Interviewer: The target is a dehydrogenase from Aquimarina, with this sequence: MNKEIIQCITDFIKGGDESNLDKLNKVLHNEYRNIQSGFFSEKGLFIIDKEKYLTLIRENTFGGIPRTMKINLIEINGDIAYAKIVLESEKMVFNSLITLIKENENWYIIGNYPHFDYKAE

The starting nanobody is: QVQLVESGGGLVQAGGSLRLSCAASGAKRRFLLMTWFRQAPGKEREFVAAVLAGFDRPTYLPSVKGRFTISRDNAKNTVYLQMSSLKPEDTAVYYCGGMSDYDYSSYEDADYWGQGTQVTVSS

The predicted pose of the binder on its target:
Amino acid sequence: MNKEIIQCITDFIKGGDESNLDKLNKVLHNEYRNIQSGFFSEKGLFIIDKEKYLTLIRENTFGGIPRTMKINLIEINGDIAYAKIVLESEKMVFNSLITLIKENENWYIIGNYPHFDYKAE
Amino acid sequence: QVQLVESGGGLVQAGGSLRLSCAASGAKRRFLLMTWFRQAPGKEREFVAAVLAGFDRPTYLPSVKGRFTISRDNAKNTVYLQMSSLKPEDTAVYYCGGMSDYDYSSYEDADYWGQGTQVTVSS
Repeated sequence: MNKEIIQCITDFIKGGDESNLDKLNKVLHNEYRNIQSGFFSEKGLFIIDKEKYLTLIRENTFGGIPRTMKINLIEINGDIAYAKIVLESEKMVFNSLITLIKENENWYIIGNYPHFDYKAE
Repeated sequence: QVQLVESGGGLVQAGGSLRLSCAASGAKRRFLLMTWFRQAPGKEREFVAAVLAGFDRPTYLPSVKGRFTISRDNAKNTVYLQMSSLKPEDTAVYYCGGMSDYDYSSYEDADYWGQGTQVTVSS
């Protein structure tokens, strides 16, 4: 149970970091949303759905930056799960809540809710 | 290595239009945020417009909103500023800037800057 969810999360994160569109397309639910408050100096809600995320990866706007991952919590409620993870790159630390849904015996990433901070120079 | 090259500036009469372009080259990655700034003689540099990749939510200086339109062509890694209803107070050197990755820099703190293109609006 947890191994399948850990693998799904790992494929999601590494798929993004390695710009691997095939891996991302497999693990992302069609209704996937990245939802965050603020982006740069721009305030307000920012939503990135599956097709937008894949496009940003394809166009080399997102991805290609290695991050280490630490999974701090996984909770499973039937066909729903969530995880708290910390991702760290050279410049940034991400604290993400990730949500998953099980459909047709497979787990998919359906939500990502990141908060991120830059590291001090 | 990274270059931003502005073009499209010039002399235009008040009420006229110009289209500025900024072509980016040499960057390992496409810029997530592209911006336009301007600096008039004797004044501090001021923000004009910005657009994030993947979002149709440009941001404008209030005095140019409705007259200027920022857009980008991700395939060409190019940002445009369509300027209409130009006024003498729009006279300035226009600079484009770019930010990549998840850098939290403000609109005013671009990672890279162009050399600028002069826009002169005559009465």

Designer: All structures and all shifts in binding here are computed predictions, unconfirmed by experiment.

Interviewer: With the starting design as the template, what does R30P do?

Designer: Binder R30, in CDR1, rests against target E59 and hydrogen-bonds to the backbones of E59 and N60. With proline, predicted affinity is essentially unchanged, so the template stays. P30 just leans on target N60, but binder R29 and Y102 gain hydrogen bonds to the target backbone, which may compensate.

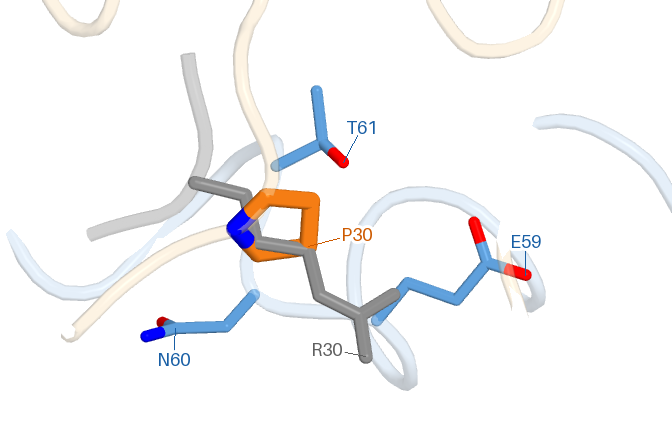
R30P beside target E59, N60 and T61, with the old side chain gray, the new one orange and target residues blue. Throughout, dashed lines are the polar contacts of just the one model drawn; the text goes by what most predictions agree on, which may be fewer bonds.

Interviewer: What about A53G/F55L, in CDR2?

Designer: Binder A53 grazes target L56 and T61, while F55 nestles against target F39, F46 and I48. Predicted affinity falls, and the pair is dropped. No reliable binding pose emerges. Losing the aromatic ring could matter, but the two mutations cannot be separated.

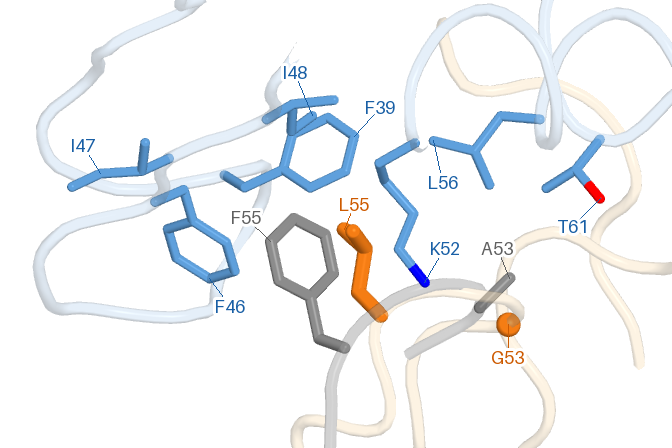
A53G/F55L near target F39, F46, I48, L56 and T61.

Interviewer: And Y104R, in CDR3?

Designer: The tyrosine only brushes target F40 and Y118. Predicted affinity holds level, and the template is unchanged. Arginine brushes the same residues, suggesting that neither side chain contributes much.

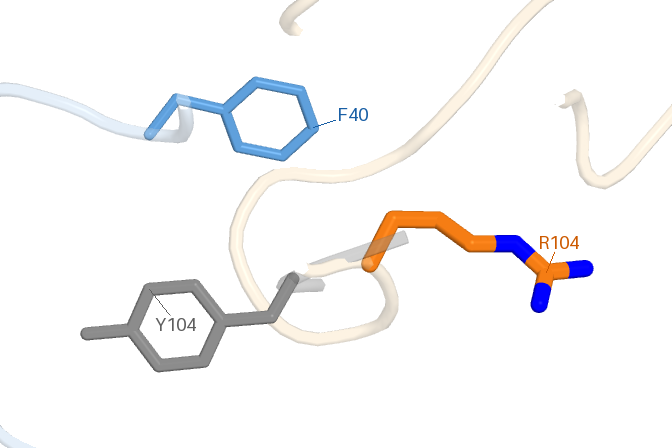
Y104R near target F40, with the old binder overlaid on the new pose.

Interviewer: How does F55S fare by itself?

Designer: It removes the ring lying against target F39, F46 and I48. This variant is expected to be a weaker binder and is set aside. Its pose is uncertain, but a small, polar serine probably cannot cover that hydrophobic patch.

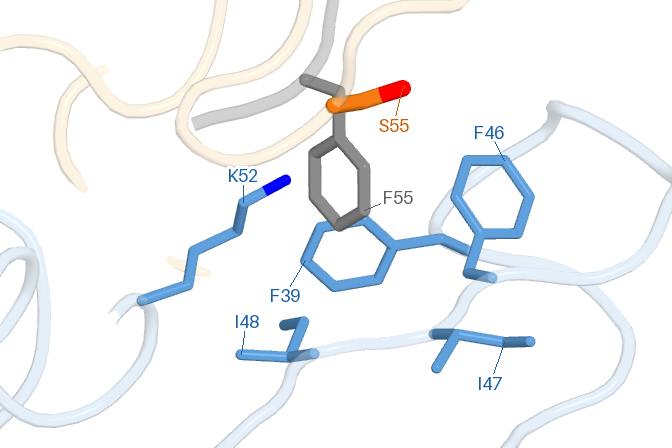
F55S beside target F39, F46, I48 and K52.

Interviewer: What happens next door, with G54N?

Designer: The glycine hydrogen-bonds to target K52 through its backbone. The modelled interface is about as good as before, so glycine stays. Asparagine keeps that bond and adds contact with target L56, so there seems to be room for a side chain, though this one brings no clear benefit.

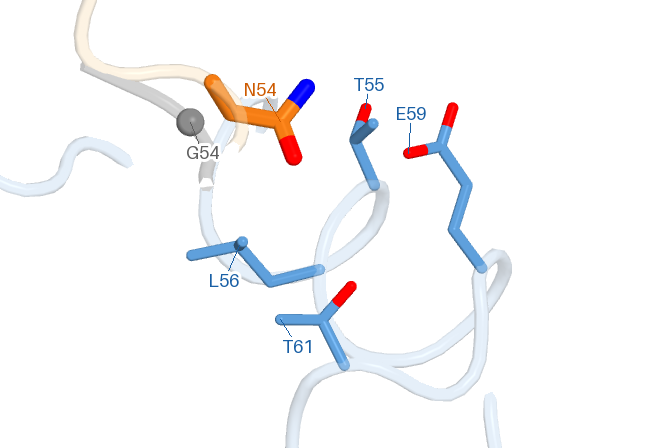
G54N near target T55, L56, E59 and T61.

Interviewer: What about R30K/D103G/Y104S?

Designer: Binder R30 engages target E59 and N60. In CDR3, D103 skims target F40 and M92, and Y104 skims target F40 and Y118. Predicted affinity rises, and this becomes the template. K30 retains only the backbone bond to target N60, G103 lightly meets target K91 and Y118, and S104 keeps the tyrosine's faint contacts. These contacts don't explain the gain, and no single mutation can take credit.

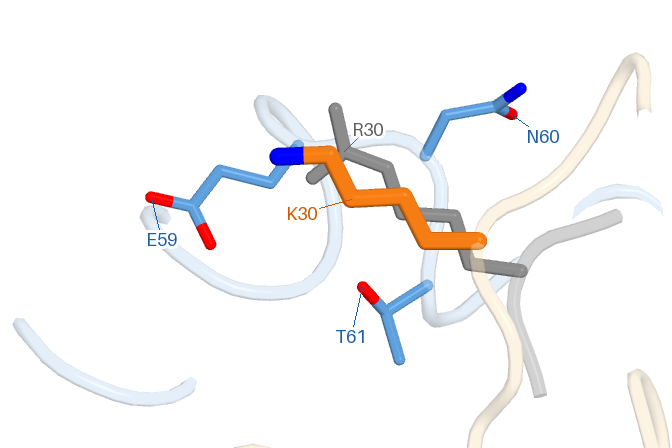
R30K beside target E59, N60 and T61.

Interviewer: How does L32M compare with that template?

Designer: Binder L32, in CDR1, sits among target F39, F40, T61 and F62. The modelled interface improves, and the mutation is kept. Methionine holds those contacts and also reaches target L56, so its longer, flexible chain probably fills this largely hydrophobic site better. Binder R29, K30 and F55 also gain packing, although binder S105 loses a backbone hydrogen bond to target S41.

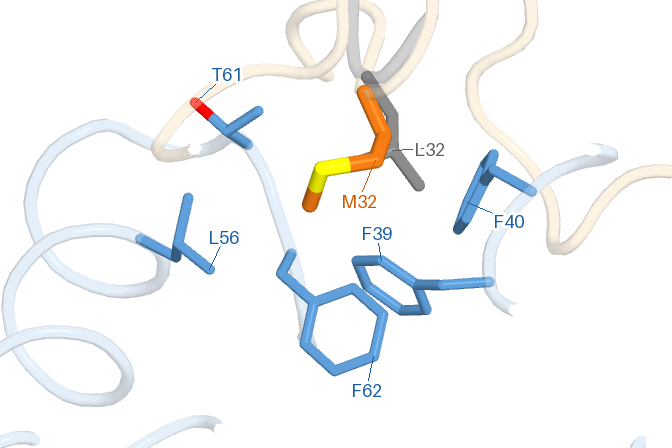
L32M among target F39, F40, L56, T61 and F62.

Interviewer: And R57D/Y102V?

Designer: Binder R57, in CDR2, hydrogen-bonds to the backbones of target K43 and L45 and lies on F46. Binder Y102, in CDR3, contacts target F62 and M92, with a backbone bond to Y118. Predicted affinity decreases sharply, so neither is kept. Aspartate makes no lasting contact. Valine keeps target M92 and Y118 but trades F62 for F40 and F116, and binder R29 loses some packing. Aspartate is short and its side chain cannot donate arginine's hydrogen bonds, a plausible cause, though the lost tyrosine ring may also count.

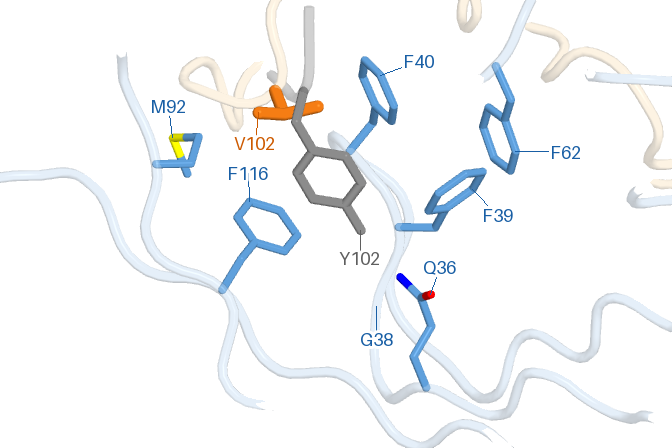
Y102V near target F39, F40, F62, M92 and F116.

Interviewer: What does R29K/G54R do?

Designer: Binder R29, in CDR1, lies along target N60, F62, G63 and I65, bonding to the backbones of T61 and G63. Binder G54 has just its backbone bond to target K52. The variant is expected to be a stronger binder and becomes the template. K29 still meets target N60, F62 and G63. R54 keeps its backbone bond, stretches across target T55 and L56, and forms a salt bridge with E59, while binder framework residue N74 loses its bonds to target E59 and T61. Arginine's reach and charge could explain why it differs from asparagine here, but K29 may share the credit.

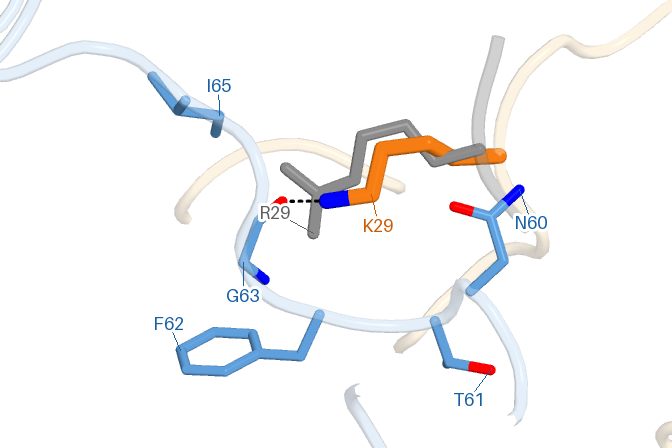
R29K beside target N60, T61, F62, G63 and I65.

Interviewer: What about L33D, in CDR1?

Designer: The leucine presses against target F40 and E42. Predicted affinity falls steeply, and leucine stays. The variant has no dependable pose. Aspartate probably puts a negative charge against a hydrophobic ring and beside a glutamate that repels it.

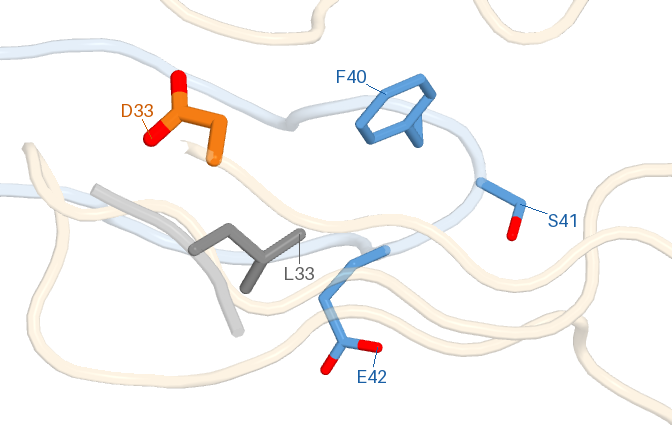
L33D beside target F40, S41 and E42.

Interviewer: How does R57M/S100F/S104Y fare?

Designer: Binder R57 holds target K43, L45 and F46. In CDR3, S100 grazes target F40, and S104 now makes backbone hydrogen bonds with target S41. The modelled interface deteriorates badly, and the template stands. Without a trustworthy pose, the cause is unclear. Like aspartate, methionine lacks arginine's hydrogen-bond donors, and phenylalanine might crowd CDR3. Tyrosine at 104 was tolerated in the starting design, though in different surroundings.

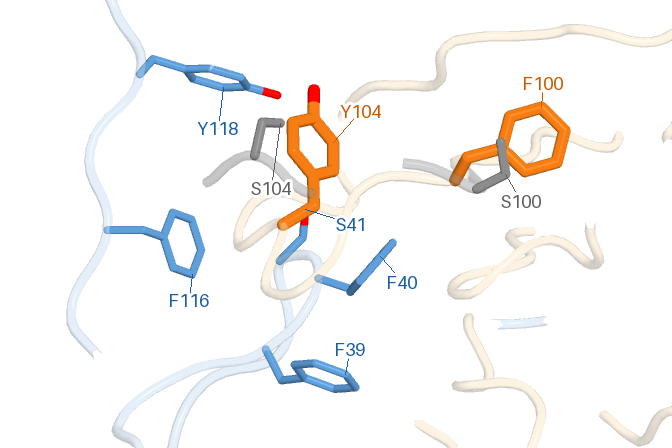
S100F/S104Y near target F40, S41 and Y118, with the variant overlaid on the earlier design's pose.

Interviewer: And A53V/F55M/G103W?

Designer: Binder A53 brushes target L56 and T61, F55 covers target F39, F46, I48 and K52, and the G103 backbone bonds to target Y118. There is a large decrease in predicted affinity, so all are discarded. V53 packs more fully on its neighbours, but M55 loses target F46, and W103 touches target Y118 without the bond. Binder K29, M32 and L33 lose contacts too, suggesting that the combination disturbs how the loops sit.

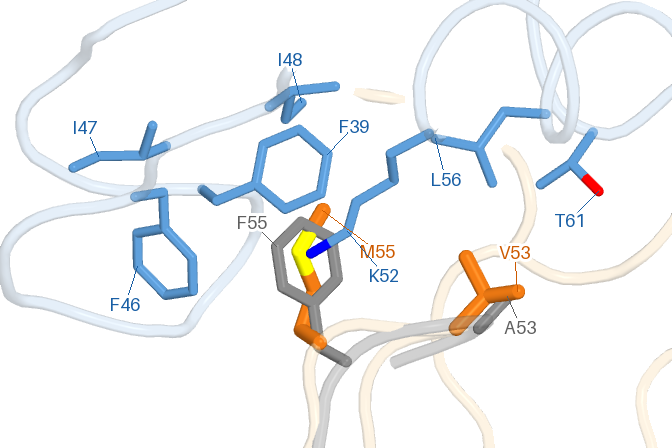
A53V/F55M near target F39, F46, I48, L56 and T61.

Interviewer: What happens with F55Y/T59P/G103P?

Designer: Binder F55 covers that same patch, T59 in CDR2 hydrogen-bonds to target E42, and G103 bonds to target Y118. This is expected to be a much weaker binder and is not kept. It cannot be placed with confidence. Prolines restrict the backbone and remove its amide hydrogen, while tyrosine brings a hydroxyl to a greasy site, so any of them could be responsible.

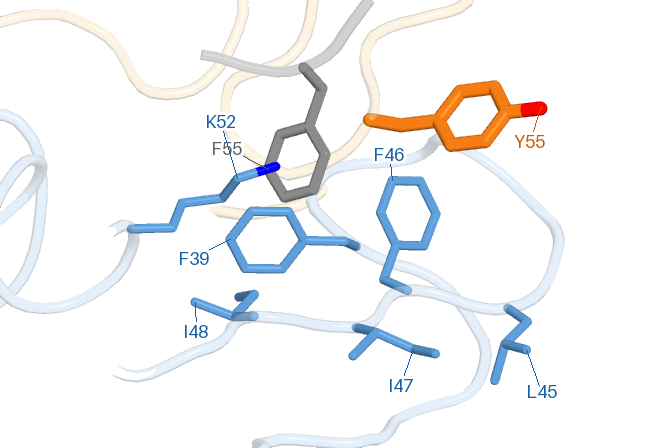
F55Y near target F39, F46 and I48, with the variant overlaid on the earlier design's pose.

Interviewer: What about M32R/F55W/S106R?

Designer: Binder M32 sits among target F39, F40, L56, T61 and F62, with binder F55 on the adjoining patch. In CDR3, the S106 backbone bonds to target S41. Predicted affinity falls a long way, leaving the template in place. No convincing pose appears. Burying a charge at 32 is a likely cost, but the bulkier residues at 55 and 106 could also interfere.

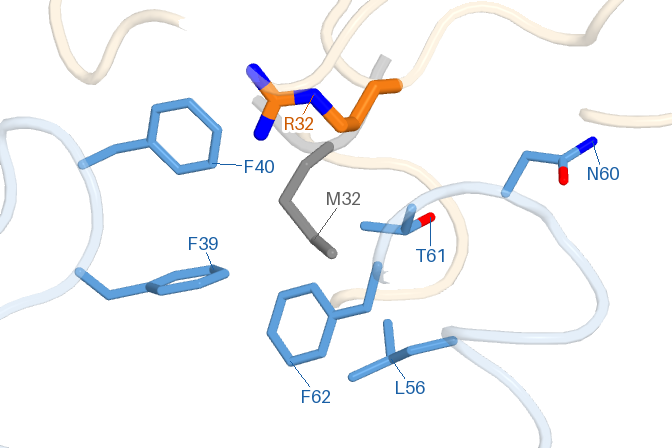
M32R among target F39, F40, L56, T61 and F62.

Interviewer: And K28H/F31T, in CDR1?

Designer: The K28 backbone hydrogen-bonds to target N60, and binder F31 hardly reaches target T61. Predicted affinity decreases, and the pair is dropped. H28 has no stable contact, while T31 stays marginal. The lost bond may matter, or phenylalanine may help shape the loop.

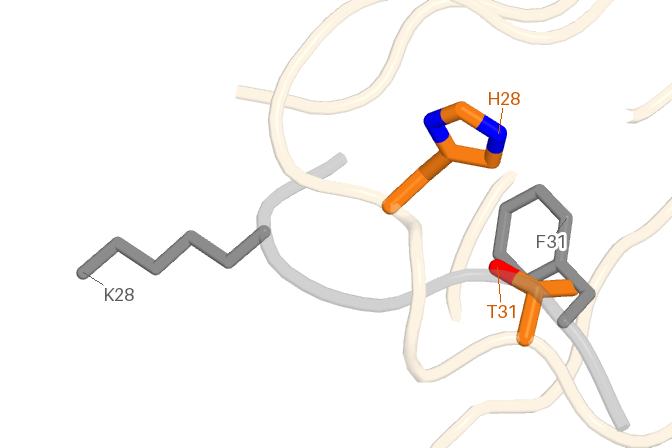
K28H/F31T, with no target residue close enough to be drawn.

Interviewer: Which design is best overall?

Designer: The template carrying R29K/R30K/L32M/G54R/D103G/Y104S. It is expected to be a much stronger binder than the start, with moderate confidence in its modelled interface. Its sequence is: QVQLVESGGGLVQAGGSLRLSCAASGAKKKFMLMTWFRQAPGKEREFVAAVLARFDRPTYLPSVKGRFTISRDNAKNTVYLQMSSLKPEDTAVYYCGGMSDYGSSSYEDADYWGQGTQVTVSS

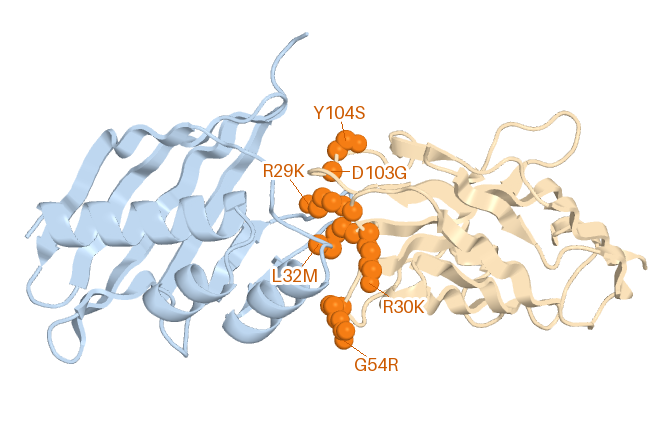
The whole final complex, with the target pale blue, the binder pale orange and side chains that differ from the start as orange spheres.

Interviewer: So what does this target want from a binder?

Designer: The predictions favor hydrophobic cover for target F39, F40, F46 and F62, supplied by binder M32, L33, L52, F55, M99 and Y102. Single mutations support methionine over leucine at 32, leucine over aspartate at 33, and phenylalanine over serine at 55. Every other replacement of F55 also fares worse, though always alongside other mutations.

Around that core, they favor long, positive side chains: binder R54 reaching target E59, and binder R57 and K29 bonding to the target backbone. Small residues at binder 103 and 104 suit the backbone bonds to target Y118 and S41. These preferences rest on combined mutations and are less certain.

They argue against charge in the hydrophobic core and, more tentatively, against replacing binder R57, adding bulk at 100 or 103, or putting proline at 59 or 103.